Scientist: Which surface of the target does this nanobody cover? The target is a Paenibacillus protein containing a LexA repressor DNA-binding domain.

Target sequence: MERLSRRQEEAFQAIKEYFRDNGYPPTSRELGDMMGIASSSTAHGYLERLEKKGYIKRTSSTPRGIKILKEVDYFGE

Starting nanobody: QVQLQESGGGLVQAGGSLRLSCVASGRSISDDIMVWFRQAPGKERKFVAAIMGDFTLYAESVKGRFTISRDNAKNTVHLQMNSLKPEDTAVYYCHSFDEETDEPYWGKGTQVTVSS

The predicted pose of the binder on its target:
Amino acid sequence: MERLSRRQEEAFQAIKEYFRDNGYPPTSRELGDMMGIASSSTAHGYLERLEKKGYIKRTSSTPRGIKILKEVDYFGE
Amino acid sequence: QVQLQESGGGLVQAGGSLRLSCVASGRSISDDIMVWFRQAPGKERKFVAAIMGDFTLYAESVKGRFTISRDNAKNTVHLQMNSLKPEDTAVYYCHSFDEETDEPYWGKGTQVTVSS
Repeated sequence: MERLSRRQEEAFQAIKEYFRDNGYPPTSRELGDMMGIASSSTAHGYLERLEKKGYIKRTSSTPRGIKILKEVDYFGE
Repeated sequence: QVQLQESGGGLVQAGGSLRLSCVASGRSISDDIMVWFRQAPGKERKFVAAIMGDFTLYAESVKGRFTISRDNAKNTVHLQMNSLKPEDTAVYYCHSFDEETDEPYWGKGTQVTVSS
């Protein structure tokens, strides 16, 4: 898989942490909130890059349509 | 609304196997995100495994030993737990999330105890 930038890595970790804690993925708005991003277009940009790089898949038909494709440790177990 | 009922827990020797089941009633869970969590005494609830459509995810500590599966005809999710270790001792909770209504649901839990 392609390497992530620092902020893209932060976005991916935020998605994984949210899923670990809640049992479902964040919305794009919730992701933006976790990253301190006020712009929804900026938050969507991170999701778009993560999807193109093969870390997630998105569906636009549901508010929580992020699916994590890469199995990585997202619990410190 | 949905109700979740876990079963299949019990006492087992280290190295043994158990198969947990989570039966849903009230509506179909075929389109839900289904997750198993576990909670050991005095510890935070922790993710174990999830099934989302065709995707499965596992905590690193259980990868290769546990398998999550879904039987839509029986409205049931299973967790096959092999090569069990004392550190797997916990109450295991079934969790469902309805993507269309944005509503999470929890079962009451089933105790798994692994003795050395």

Colleague: It covers the end of a helix at target F19 and R20, the following loop at G23 and Y24, and a neighbouring stretch from R64 to L69. Every structure and outcome here is computed rather than measured. Numbering is sequential along each chain, and residues are the nanobody's unless I assign them to the target.

Scientist: I need a binder at least as good as the start. Does I33→V + A50→G + L57→T clear that bar?

Colleague: No, it is predicted to fall short. All three original side chains rest against target F19, and L57 also meets target I68. Trimming them probably removes hydrophobic cover, but the variant has no reliable placement, and no single mutation can be blamed.

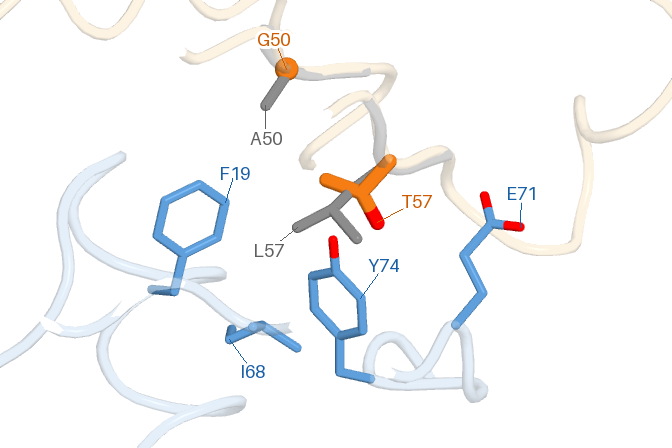
L57→T and A50→G, laid onto the earlier pose near target F19 and I68, with old side chains gray, new ones orange and target residues blue. The close-ups each come from a single predicted structure, whose polar contacts are dashed; the text goes by what most predictions agree on, which may be fewer bonds.

Scientist: Would F55→T strengthen the grip?

Colleague: Yes, predicted binding strengthens. In CDR2, F55 lies against target L69, whereas threonine only grazes target I68 and L69. The ring seems dispensable, though reduced contact does not explain the gain. This becomes the working design.

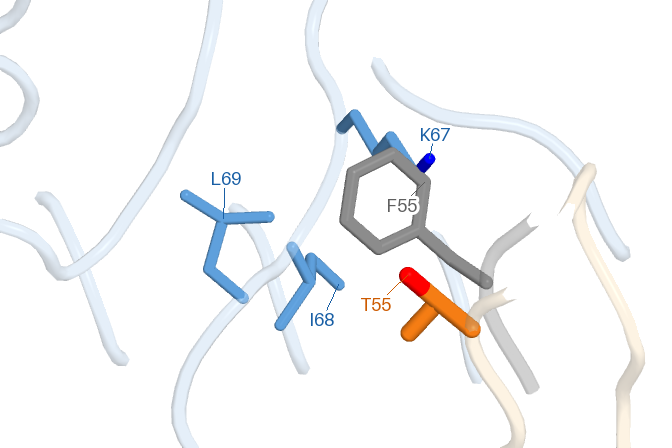
F55→T beside target K67, I68 and L69.

Scientist: Is binding lost with M52→Q?

Colleague: No, a gain is predicted, and the mutation is kept. M52 in CDR2 touches target F19 and K67. Glutamine retains only the lysine contact, while T55 now packs against that lysine and hydrogen-bonds to it. A polar neighbour may suit this charged spot better.

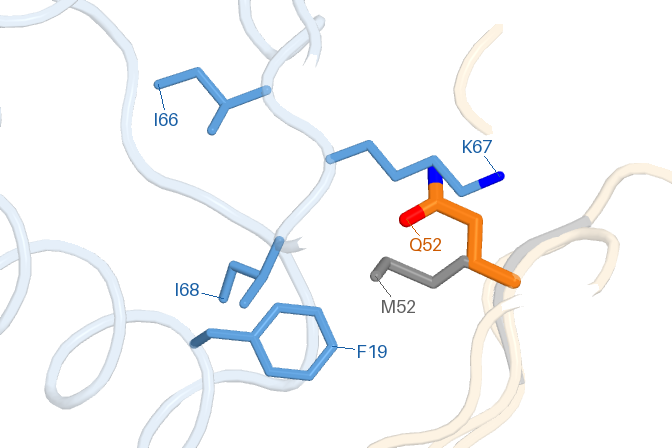
M52→Q with target F19, K67 and I68.

Scientist: Does I33→W + V35→N + A50→F damage the interface?

Colleague: Yes, binding likely suffers badly, and no dependable pose emerges. I33 in CDR1 and A50 in CDR2 contact target F19, while V35 meets target G23. Two large rings could crowd this patch, and asparagine could be costly to bury, but this step cannot separate those effects.

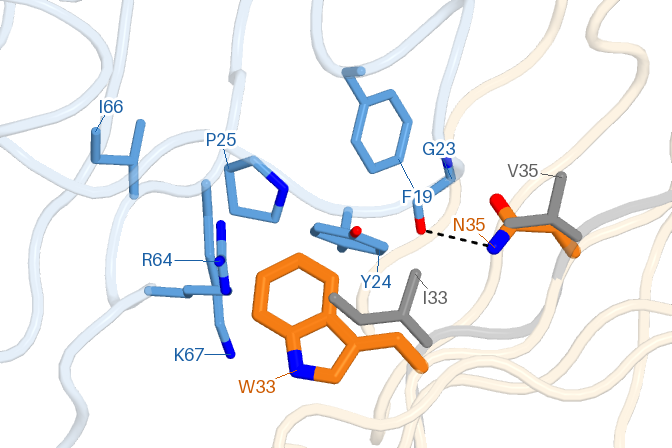
I33→W and V35→N near target F19, G23 and Y24.

Scientist: Is L57→G a favourable change?

Colleague: No, it is predicted to be highly unfavourable. The CDR2 leucine spans target F19 and I68. Glycine removes that side chain and loosens the backbone, either of which might explain why the binder's position becomes uncertain.

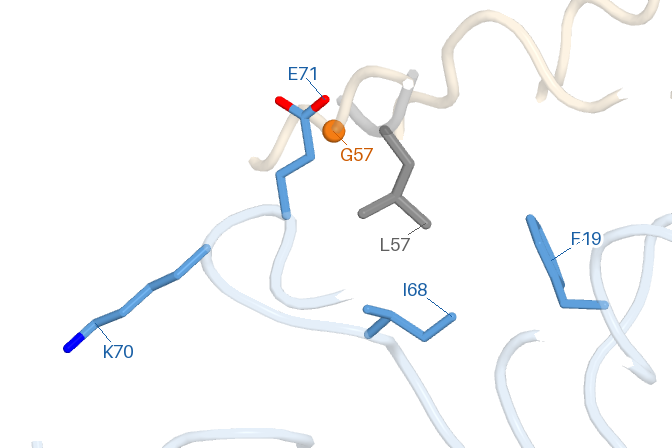
L57→G near target F19 and I68.

Scientist: What is E99→P likely to do to binding?

Colleague: Likely diminish it sharply. E99 in CDR3 pairs with target K67 in the starting design, but by now only brushes target T62. Losing so little contact hardly explains the result. Proline may constrain the loop, though there is no trustworthy pose to show it.

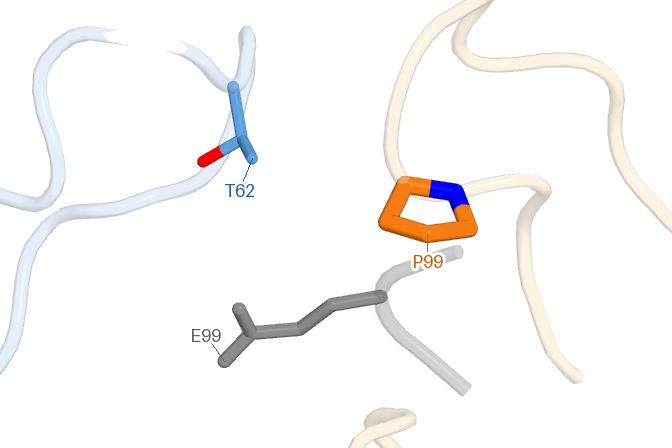
E99→P beside target T62.

Scientist: Is E99→G at least as good as the working design?

Colleague: Yes, it is predicted to match it. Glycine skims target T62 as glutamate does, suggesting that the acidic side chain adds little. A tie is not carried forward.

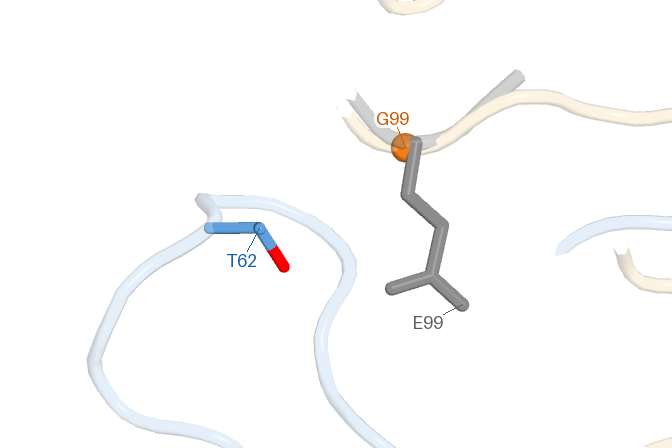
E99→G beside target T62.

Scientist: Would E99→Y tighten the hold on the target?

Colleague: No, modelled binding stays roughly where it is. Tyrosine leans on target R64, and framework S61 gains a hydrogen bond to target E77. The added contacts bring no clear advantage, so E99 stays for this step.

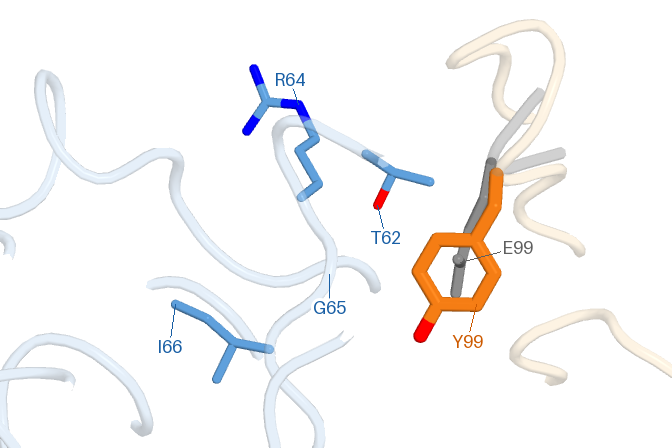
E99→Y with target T62 and R64.

Scientist: Do we lose binding with L57→M + F97→I + D102→Y?

Colleague: Yes, predicted binding declines steeply, with no settled pose. The step alters the leucine on target F19 and I68, removes the CDR3 ring lying against target Y24 and R64, and takes away D102's salt bridge to that arginine. Any of these could contribute.

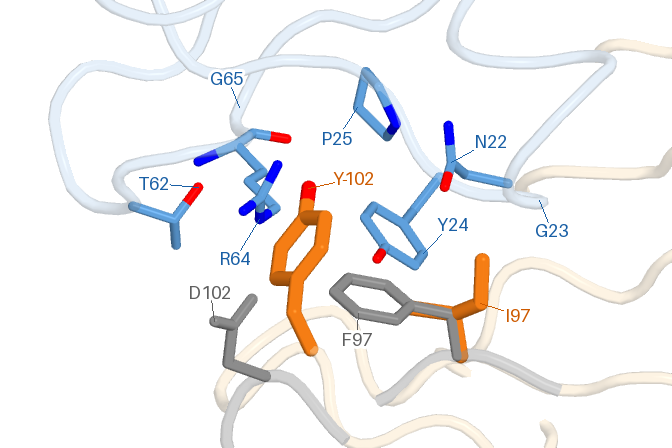
D102→Y and F97→I, laid onto the earlier pose near target Y24 and R64.

Scientist: Does F97→N alone harm the interface?

Colleague: Yes, binding is expected to suffer greatly. Phenylalanine offers a broad face to target Y24 and R64, and both tyrosine and arginine pack well against aromatic rings. A small amide probably cannot replace it, although the new contacts are unresolved.

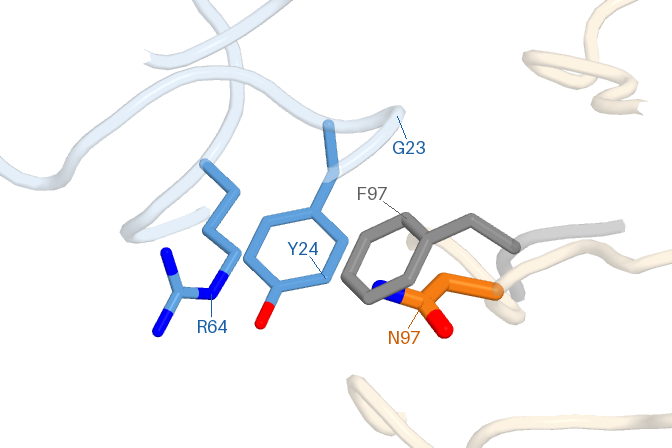
F97→N with target G23, Y24 and R64.

Scientist: Would L57→A count as favourable?

Colleague: No, the prediction is strongly unfavourable, and the binder cannot be placed reliably. Alanine lacks glycine's unusual flexibility, so their shared problem is probably being too short to cover target F19 and I68.

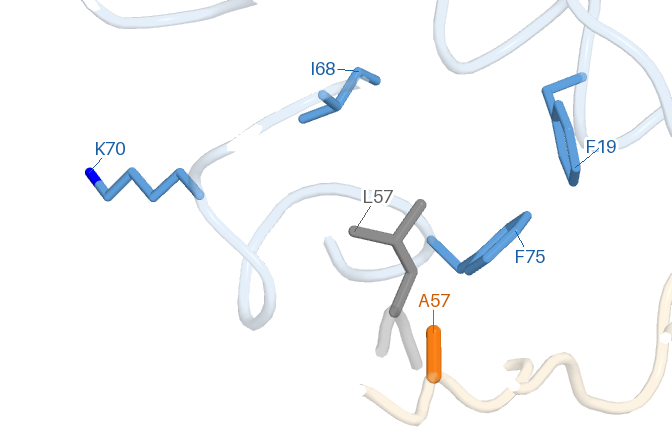
L57→A near target F19 and I68.

Scientist: What should I expect from I33→N?

Colleague: Likely weaker binding. Asparagine still touches target F19, and Q52 gains contact with that ring plus a hydrogen bond to the backbone of target I68. However, T55 loses its packing and hydrogen bond with target K67, and H95 loses a hydrogen bond to the backbone of target N22. A polar group beside the ring seems to unsettle the surrounding contacts.

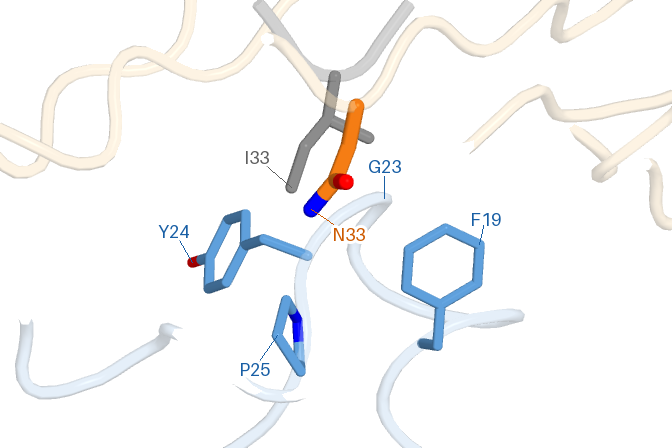
I33→N with target F19, G23 and Y24.

Scientist: Does F97→D measure up to the working design?

Colleague: No, it is predicted to fall far short, without a credible pose. Aspartate could in principle pair with target R64, but gives up the ring against target Y24 and R64. As with asparagine, lost packing is the plausible cause.

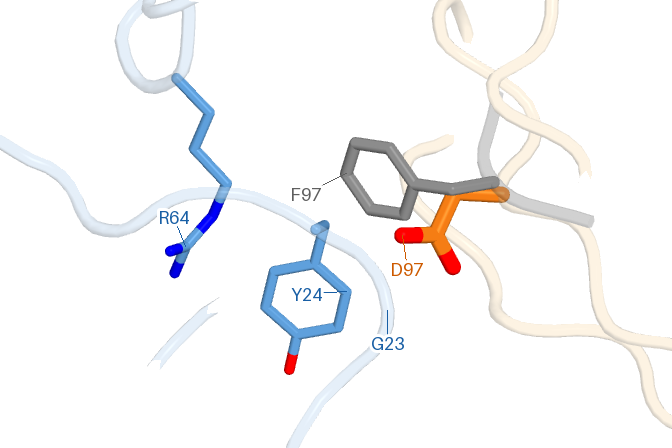
F97→D, laid onto the earlier pose near target G23, Y24 and R64.

Scientist: Would T101→R strengthen binding?

Colleague: Yes, computed binding strengthens, and R101 joins the working design. Neither residue at this CDR3 position keeps a consistent contact with the target, so the contacts leave the gain unexplained.

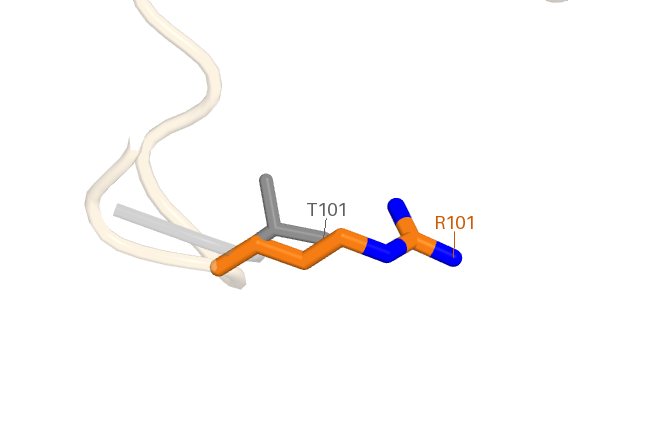
T101→R, with no target residue close enough to draw.

Scientist: Does G53→D cost any binding?

Colleague: No, predicted binding is preserved. In CDR2, a glancing contact with target K67 becomes a salt bridge. F47 and L57 also gain packing against target F75, and E60 forms a backbone hydrogen bond with it. The cost of stripping water from the charges may offset these additions, and the working design is unchanged.

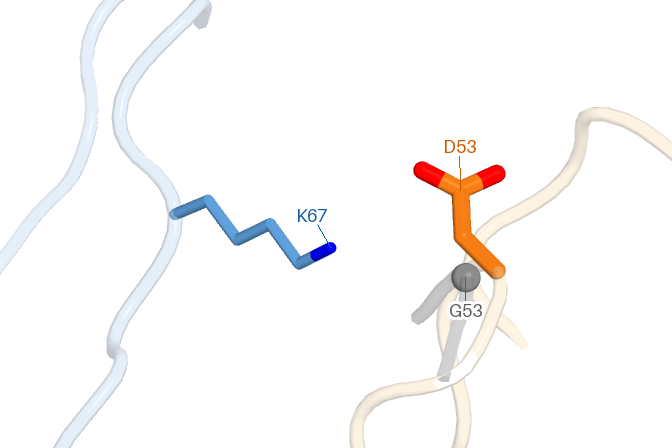
G53→D beside target K67.

Scientist: Is E100→L damaging to the interface?

Colleague: No, binding likely holds. Neither side chain at this CDR3 position steadily engages the target, so leucine apparently finds nothing to cover. E100 stays.

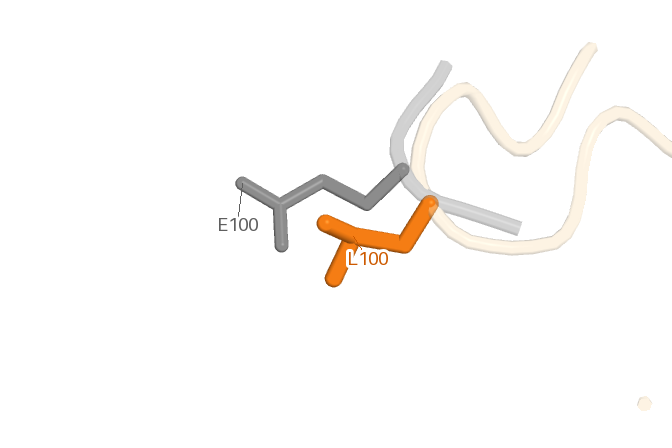
E100→L, with no target residue close enough to draw.

Scientist: Is Y58→F favourable for binding?

Colleague: It is predicted to be neutral. Y58 in CDR2 has no persistent target contact here, and phenylalanine merely grazes target Y74 and F75. The hydroxyl seems to matter little in this setting, and Y58 stays.

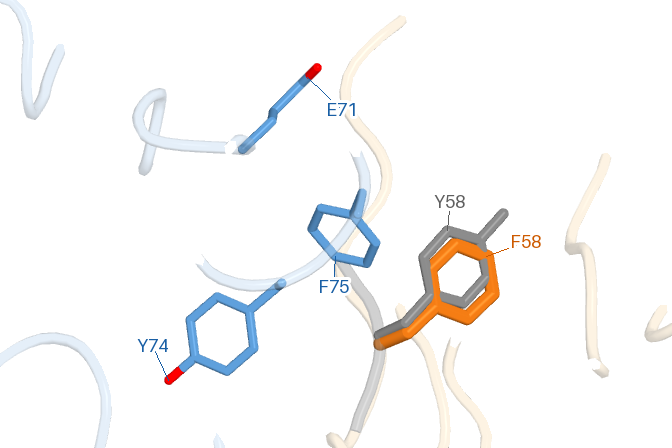
Y58→F near target E71, Y74 and F75.

Scientist: What is G53→D + E99→P + E103→R likely to do?

Colleague: Likely enhance binding, so all three are kept. D53 turns a faint contact with target K67 into a salt bridge. P99 brushes target T62, where glutamate brushes both target T62 and R64, and CDR3 position 103 has no stable contact before or after. On their own, G53→D is neutral and E99→P, before R101 arrives, is very harmful. E103→R never appears alone, so the credit belongs to the combination, for reasons the contacts do not settle.

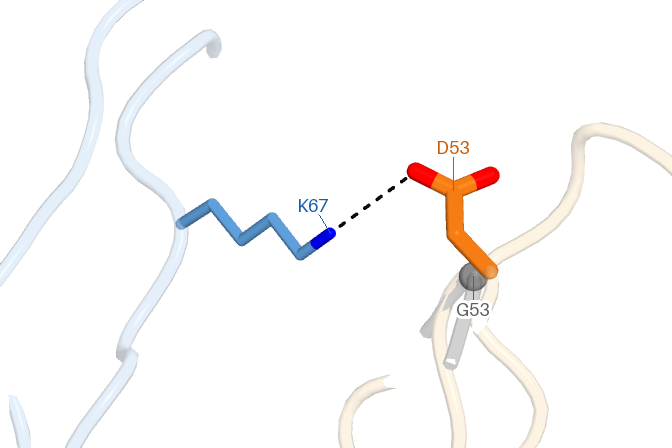
G53→D with target K67.

Scientist: Which design comes out best overall?

Colleague: The one carrying M52→Q + G53→D + F55→T + E99→P + T101→R + E103→R. It is predicted to bind far better than the start. Its confidently modelled interface also engages target E71, through L57 packing, a hydrogen bond from the Y58 backbone and a salt bridge from framework K63.

Final sequence: QVQLQESGGGLVQAGGSLRLSCVASGRSISDDIMVWFRQAPGKERKFVAAIQDDTTLYAESVKGRFTISRDNAKNTVHLQMNSLKPEDTAVYYCHSFDPERDRPYWGKGTQVTVSS

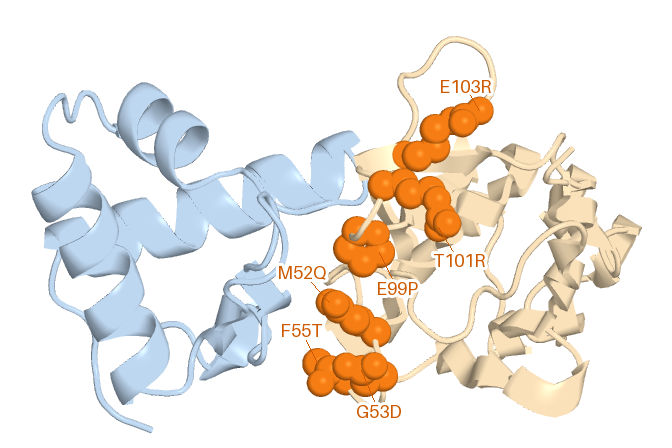
The whole final complex, with the target pale blue, the binder pale orange and side chains that differ from the start as orange spheres.

Scientist: So what does this target want from a binder?

Colleague: The predictions favour hydrophobic cover for target F19, supplied by I33, F47, A50 and L57, and an aromatic ring at 97 against target Y24 and R64. Single mutations support L57 and F97 most strongly, followed by I33. V35, F37 and H95 sit against target G23, and D102 pairs with target R64, though none is tested alone. Around target K67, the predictions favour polar Q52 and T55, with D53 as part of a combination.

They argue against shrinking 57, putting small polar residues at 33 or 97, or remodelling several residues around target F19 at once. Position 99 accepts glycine or tyrosine, but proline is tolerated only in the design that also carries D53, R101 and R103.